Mutations in a nanobody directed at a putative bacterial acyl carrier protein

The site on this putative bacterial acyl carrier protein posed a problem of mixed chemistry. Its largely helical surface set leucines among polar and charged side chains, so a binder had to bury hydrocarbon while leaving polar groups with a partner or access to water. All binding effects and structures described here came from computational prediction, not from laboratory measurement.

Target sequence: MANIESTIKHILVDDLFITVPPSEIGLDDGFRDVLGLDSLGFTELRTQCEYLFGITISDEDFVPEHFSSVRTLTQLVSLRQAALTDEAGVQ

Starting nanobody (VHH) sequence: QVQLQESGGGLVQAGGSLRLSCAASGSISTTALVGWYRQAPGKQREFVAISLGSTAIYAGSVKGRFTISRDNAKNTVYLQMNSLEPEDTAVYYCNVNDVDNDYWGQGTQVTVSA

The predicted pose of the binder on its target:
């Protein structure tokens, strides 16, 4: 799988139809203020991240602190993937 | 470039406490993942505690005994370790990740004697 940042950018373009190419999406571009996501866009972004990264994003995670930009969402995904390593009982 | 330096490790009897410190040479972004990992002899490095903003997660084996915290004024991350057990013996590493960069300290040895 491509890295987390790249995958999120492709979700934005391919599933949420952001009109710029992934390479032009800045890490700190606001999802709402710059990229124009609405409430349906945020919900789809959550769902696609859960599916593609194999994680659960709870209602407590689904807040502006984590869903501001590619940077903040990348960090949330990293946090939740680390939690799965502990649950999986890695050998 | 940010440099991380751990301190506070050492030898402690089971049931004891230690506080590890991780001093950063520059500011740690409030959006950075900060964490502690450990590696015991003959084992793979494992996560101990990671925080992101107001959220912190802990490995199941340390939950309730260890607490991660930070002091932004001092650019320092802490790991308070209580009720230490011999199984906690490892080299402990500090990590800061801000997406652009992944910084690691050199590690500090913690040894818990029976």
């Amino acid at each position: 799988m491509a890295n987390i940042e790249s995958t999120i950018k492709h979700i934005l373009v391919d599933d949420l139809f952001i009109t710029v190419p992934p390479s032009e999406i800045g890490l700190d571009d606001g999802f709402r203020d710059v990229l124009g996501l609405d409430s349906l866009g945020f919900t789809e972004l959550r769902t696609q991240c859960e599916y593609l990264f194999g994680i659960t994003i709870s209602d407590e995670d689904f807040v502006p602190e984590h869903f501001s930009s590619v940077r903040t969402l990348t960090q949330l995904v990293s946090l939740r993937q680390a939690a799965l390593t502990d649950e999986a009982g890695v050998q | 470039q940010v440099q991380l330096q751990e301190s506070g490790g050492g030898l402690v009897q089971a049931g004891g406490s230690l506080r590890l410190s991780c001093a950063a040479s520059g500011s740690i972004s409030t959006t950075a993942l900060v964490g502690w990992y450990r590696q015991a002899p003959g084992k793979q490095r494992e996560f101990v505690a990671i925080s992101l903003g107001s959220t912190a997660i802990y490995a199941g084996s340390v939950k309730g005994r260890f607490t991660i915290s930070r002091d932004n004024a001092k650019n320092t991350v802490y790991l308070q370790m209580n009720s230490l057990e011999p199984e906690d013996t490892a080299v402990y590493y500090c990590n800061v990740n801000d997406v652009d960069n992944d910084y690691w300290g050199q590690g500090t040895q913690v040894t818990v004697s029976a």

Residues were numbered sequentially along each chain, not by an antibody scheme. Initially, binder L33 in CDR1 and I50, L52, T55 and I57 in CDR2 gathered around target L79, while binder T31 and N97 formed backbone hydrogen bonds with target Q75. In CDR3, D98, V99 and D100 engaged target R71, and framework residues F47 and G60 met target D86. Every mutation was made in the binder, starting from the best design so far, called the current lead.

Round 1. L52F was evaluated, and this binder was predicted to bind more strongly than the starting design. The phenylalanine kept the leucine's contacts with target H66, Q75 and L76 but exchanged target L79 for T72. Nearby, binder S54 and T55 gained hydrogen bonds to target E65 and H66, respectively, suggesting that the broader ring reseated CDR2. This variant became the current lead.

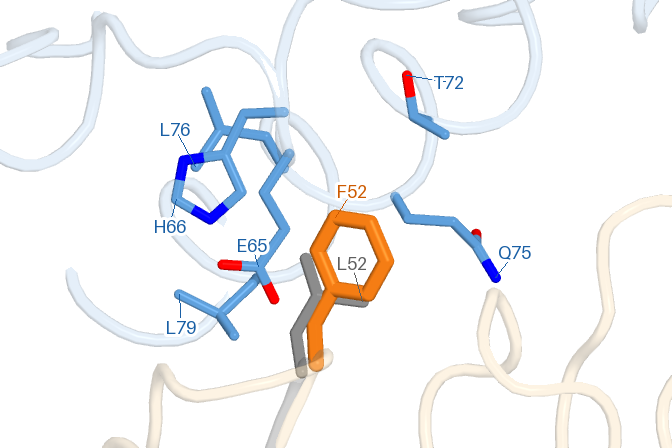
L52F with target E65, H66, T72, Q75, L76 and L79, showing the old side chain in gray, the new in orange and target residues in blue. Here and below, any dashes link polar atoms that lie close in one sampled model; some don't hold up in repeat predictions, and the text doesn't count them.

Round 2. Relative to the current lead, T31W, T55Y and N97Y were predicted to strongly disfavor complex formation. The original small polar residues had made hydrogen bonds at target Q75 and H66. No reliable binding geometry emerged with the aromatic replacements, possibly because of crowding, and the lead was retained.

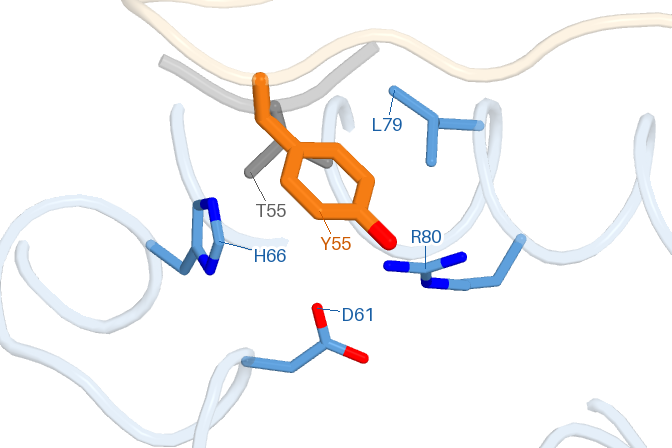
T55Y laid onto the earlier pose, near target D61, H66, L79 and R80.

Round 3. The model indicated that I57F with D98N greatly weakened the interface. Binder I57 had rested against target L79 and A83, and binder D98 had formed a backbone hydrogen bond with target R71. The variant could not be placed with confidence, so added bulk and lost negative charge both remained possible causes. Neither mutation was kept.

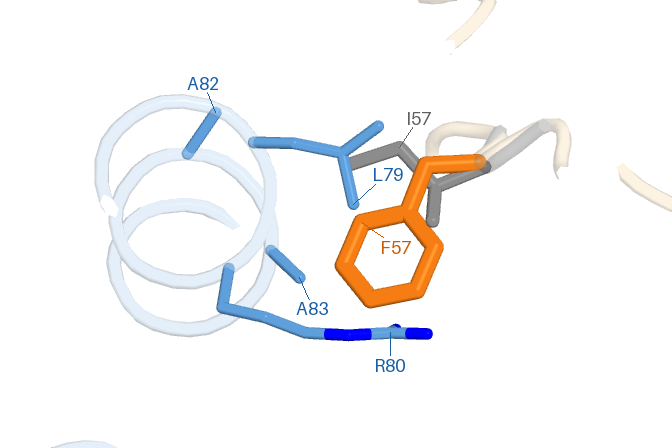
I57F superimposed on the earlier pose, with target L79, R80, A82 and A83.

Round 4. With the current lead as the baseline, T31N, F52L and A56S sharply lowered predicted affinity. Binder N31 preserved the backbone bond to target Q75, and position 56 made no lasting contact before or after. Leucine at 52 traded target T72 back for L79, while binder S54 lost its hydrogen bonding to target E65 and binder L33 lost touch with target Q75. These losses may have contributed, and the set was discarded.

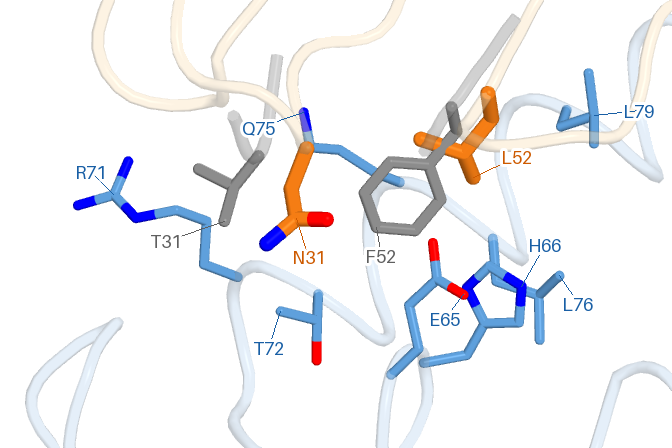
F52L and T31N among target E65, H66, T72, Q75 and L79.

Round 5. T55Q was evaluated alone, and this binder was predicted to bind far more weakly than the current lead. The threonine had hydrogen-bonded to target H66 while touching target L79. Glutamine yielded no dependable complex and was dropped. Its longer, flexible side chain may have put a polar amide where it could not find a partner.

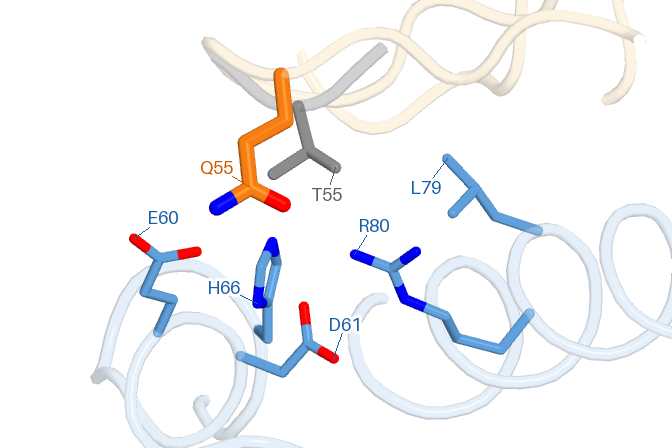
T55Q laid onto the earlier pose, beside target E60, H66 and L79.

Round 6. Relative to the current lead, L33W with N97H seemed in the model to disfavor association heavily. Binder L33 had lain against target Q75 and L79, and binder N97 had made a backbone bond to the same glutamine. The larger rings may not have fitted against this helix, but no trustworthy arrangement was available to confirm that. The lead was unchanged.

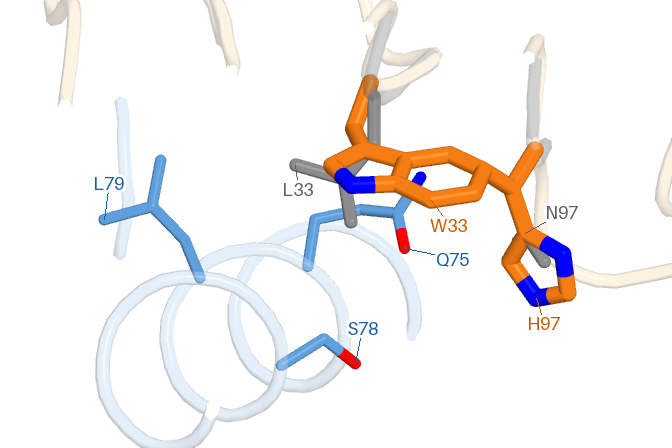
L33W and N97H overlaid on the earlier pose, with target Q75, S78 and L79.

Round 7. According to the model, L33I, F52W and N97L severely weakened the interface. All the replaced residues had contacted target Q75, so branching, ring size and polarity changed around it at once. The binding mode became uncertain, no single mutation could be blamed, and none was carried forward.

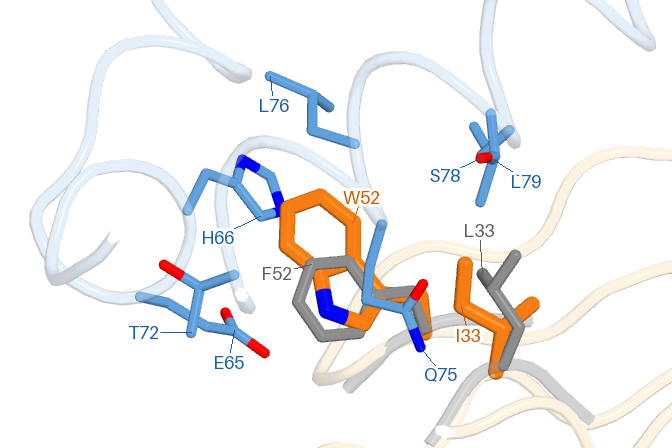
F52W and L33I laid onto the earlier pose, near target H66, T72, Q75 and L79.

Round 8. Against the current lead, F52L with A59I kept predicted affinity at about baseline. Leucine again contacted target L79 in place of T72, and hydrogen bonds from binder S54 and T55 to target E65 and H66 disappeared. Binder A59 had grazed target D86, whereas isoleucine made no persistent contact. The contacts did not explain the tie, which showed that leucine at 52 could be tolerated in this combination. The lead kept F52 and A59.

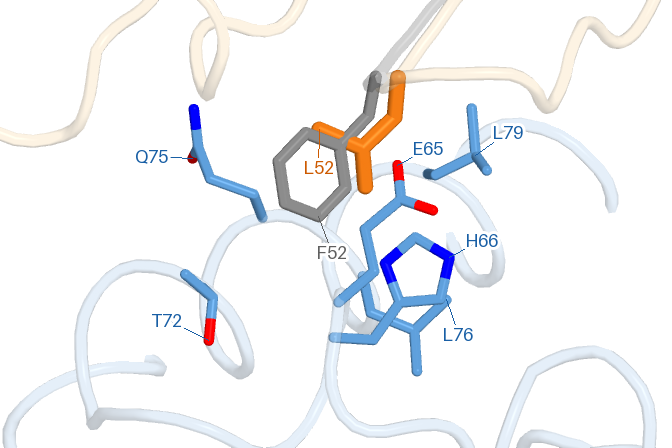
F52L with target E65, H66, T72, Q75, L76 and L79.

Round 9. T31P was evaluated, and this binder was expected to bind much more weakly than the current lead. The CDR1 proline retained the backbone bond with target Q75 and added contact with target T72. Binder T30 also reached target R71, although binder F52 lost target L76. These changes hardly accounted for so large a drop, which may have reflected proline's restriction of the loop backbone. It was not adopted.

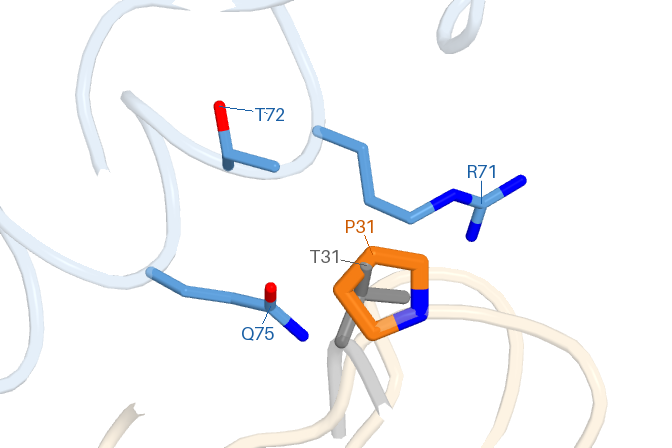
T31P beside target R71, T72 and Q75.

Round 10. Relative to the current lead, L33G, F52L and I57L were computed to make complex formation much less favorable. Binder L33 and I57 had both covered target L79, with binder F52 against target T72 and L76. Glycine removed a side chain from this hydrophobic cluster, a plausible cost that was not tested alone. The variant had no well-defined placement and was set aside.

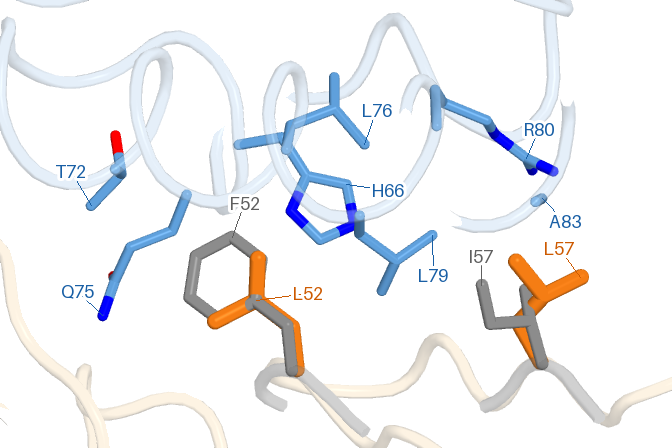
F52L and I57L with target H66, T72, L76, L79 and A83.

Round 11. The model indicated that Y58L, N97S and V99I greatly weakened the interface. Binder Y58 had lacked a stable contact, N97 had bonded to target Q75, and binder V99 had nestled among target L27, R71, T74 and Q75. That niche may have had little room for an extra carbon, though the variant's geometry was too uncertain to tell. The lead stood.

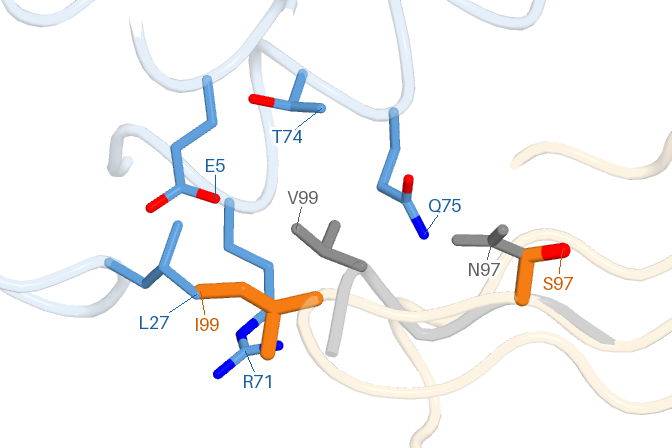
V99I and N97S superimposed on the earlier pose, with target L27, R71, T74 and Q75.

Round 12. With the current lead as the baseline, T55L with I57V raised predicted affinity. Leucine at 55 replaced the hydrogen bond to target H66 with packing against target E60 and H66, and still touched L79. The smaller valine preserved contact with target L79 and A83. Better nonpolar fit may have outweighed the loss of binder S54's bonds to target E65 and binder L33's contact with target Q75. Both mutations entered the lead.

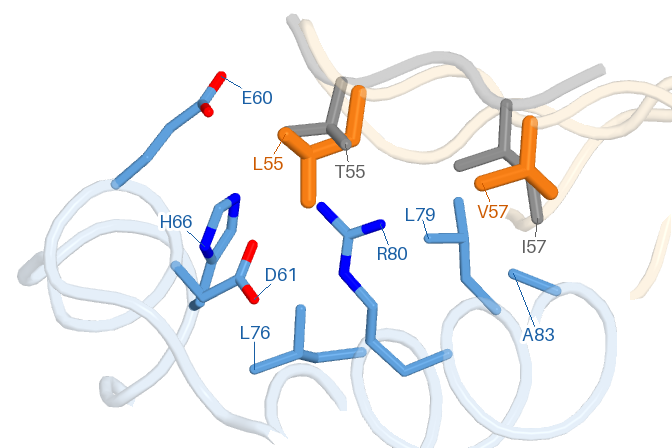
T55L and I57V near target E60, H66, L79 and A83.

Round 13. G53L, L55M and D98E were evaluated, and this binder was predicted to bind more strongly than the current lead. Leucine at 53 brushed target E65 and H66, where glycine had made no regular contact. Methionine kept target H66 and L79 and exchanged E60 for L76, while glutamate preserved the backbone bond to target R71. Binder F47 and I50 gained target A82 and binder V99 gained target E5, although binder F52 left target H66. The broader coverage may have explained the improvement, and all three were carried forward.

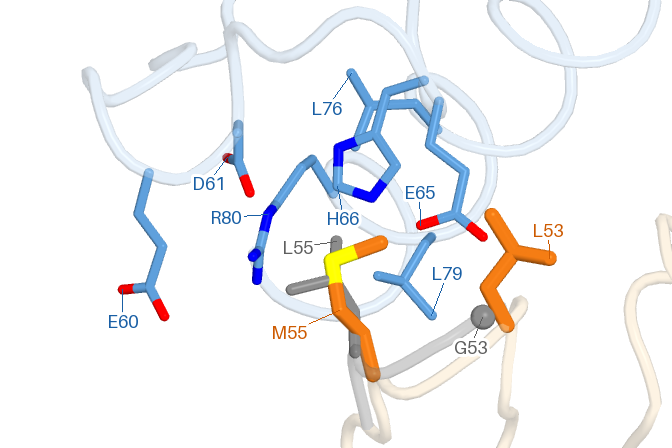
L55M and G53L with target E60, E65, H66, L76 and L79.

Round 14. Relative to the current lead, T31E with V99W appeared in the prediction to strongly disfavor the complex. Binder T31 had bonded to target Q75, and binder V99 had been surrounded by target E5, L27, R71, T74 and Q75. Tryptophan may have overfilled that space, but without a credible bound structure its effect could not be separated from the new CDR1 charge. Both were rejected.

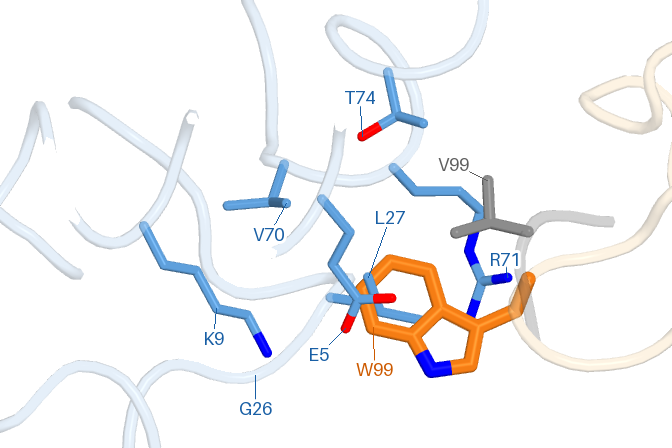
V99W laid onto the earlier pose, among target E5, L27, R71 and T74.

Round 15. In the model, I50L, F52Q and A59N weakened the interface drastically. Binder I50 had contacted target L79 and A82, binder F52 had covered target T72, Q75 and L76, and binder A59 had skimmed target D86. Exchanging an aromatic face for an amide plausibly cost hydrophobic burial, although the new contacts were unresolved. The lead was retained.

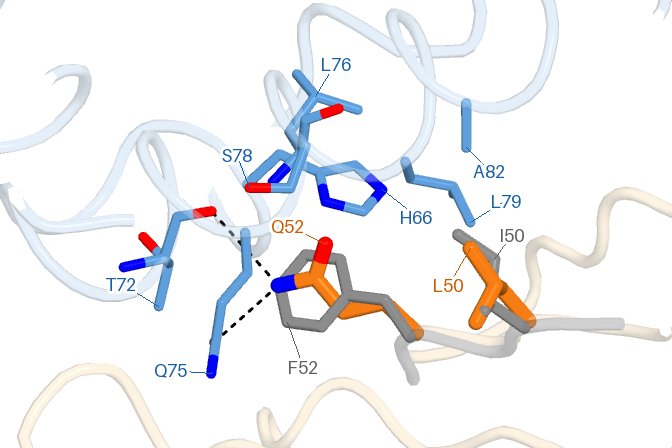
F52Q and I50L with target T72, Q75, L76, L79 and A82.

Round 16. Taking the current lead as the baseline, F52L, Y58H and D100Y lowered computed affinity steeply. Binder D100 had touched target L27 and formed a salt bridge with target R71, which neutral tyrosine could not reproduce. The ring at 52 was also removed, and binder Y58 had only grazed target D86. Loss of the charge pair was a reasonable but unproven explanation, since no reliable complex emerged. The set was dropped.

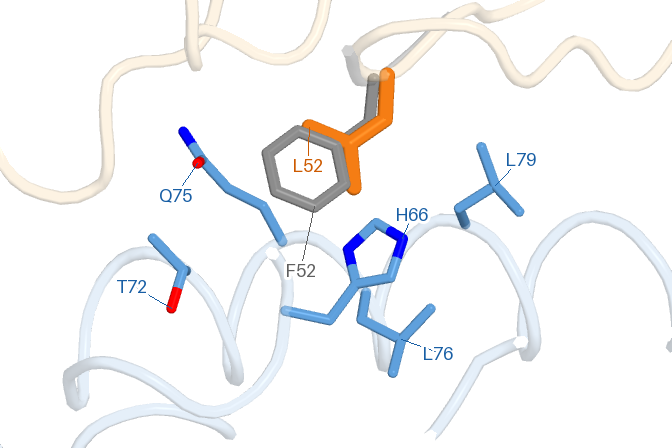
F52L beside target H66, T72, Q75, L76 and L79.

Round 17. L33F, I50M and S51M were evaluated, and this binder was predicted to bind far more weakly than the current lead. Each original residue had touched target L79, the serine only lightly. The replacements were hydrophobic but bulkier or longer, suggesting that shape mattered as well as polarity there. The binder's orientation remained unsettled, and the mutations were not kept.

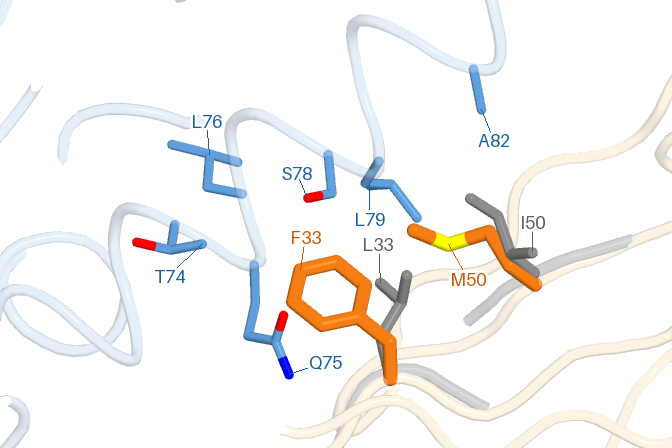
L33F and I50M overlaid on the earlier pose, with target Q75, S78, L79 and A82.

Round 18. Relative to the current lead, T31L, M55L and D100E were predicted to favor complex formation. Leucine at 31 kept the backbone bond to target Q75 and added packing against target R71 and T72. Leucine at 55 held target H66 and L79 but gave up L76, and glutamate at 100 preserved both the contact with target L27 and the salt bridge to target R71. Extra CDR1 burial with the charge pair intact may have helped, though no mutation was isolated. All three were accepted.

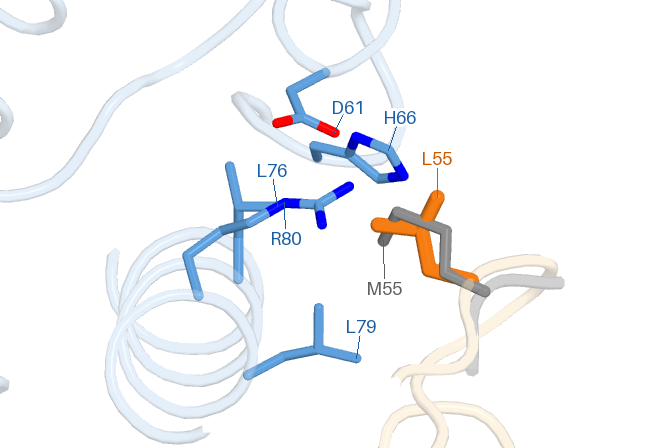
M55L near target D61, H66, L76, L79 and R80.

The lead from round 18 was the best design overall, with a confidently modelled interface and far better predicted binding than the start. Its net mutations were T31L, L52F, G53L, T55L, I57V, D98E and D100E.

Final sequence: QVQLQESGGGLVQAGGSLRLSCAASGSISTLALVGWYRQAPGKQREFVAISFLSLAVYAGSVKGRFTISRDNAKNTVYLQMNSLEPEDTAVYYCNVNEVENDYWGQGTQVTVSA

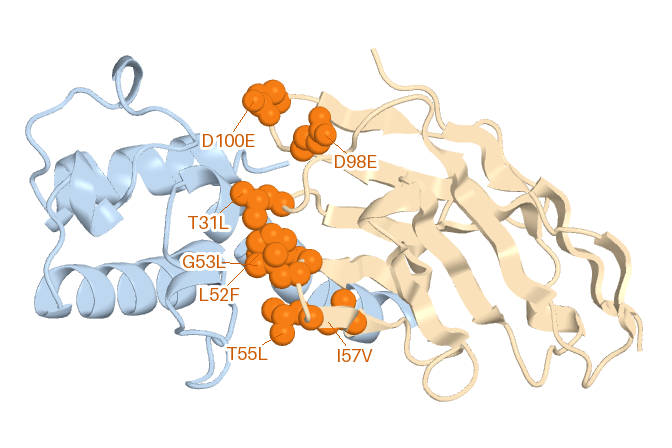
The whole final complex, with the target in pale blue, the binder in pale orange and side chains differing from the start as orange spheres.

Overall, the predictions favored a closely fitted hydrophobic surface over the target helix running from T72 to A82. Binder L33, I50 and V57 supplied aliphatic contacts around target L79, supported by framework F47 at target A82 and D86. Phenylalanine at binder position 52 was the only improvement shown in isolation, although leucine matched it in one combination. Leucine or methionine at 55 and leucine at 53 and 31 appeared in improved designs, extending nonpolar contact toward target E65, H66 and T72.

In CDR3, the predictions favored keeping N97 with its backbone bond to target Q75, a compact valine at 99, and acidic residues at 98 and 100, the latter forming the salt bridge with target R71. They most directly disfavored proline at 31 and glutamine at 55. Combinations that put aromatic rings at 33, 55, 57, 97 or 99, stripped the side chain from 33, or neutralized 98 or 100 also fared poorly, though individual blame remained uncertain. The preferred binder thus paired mostly medium-sized hydrophobic side chains along the helix with a negative charge beside target R71.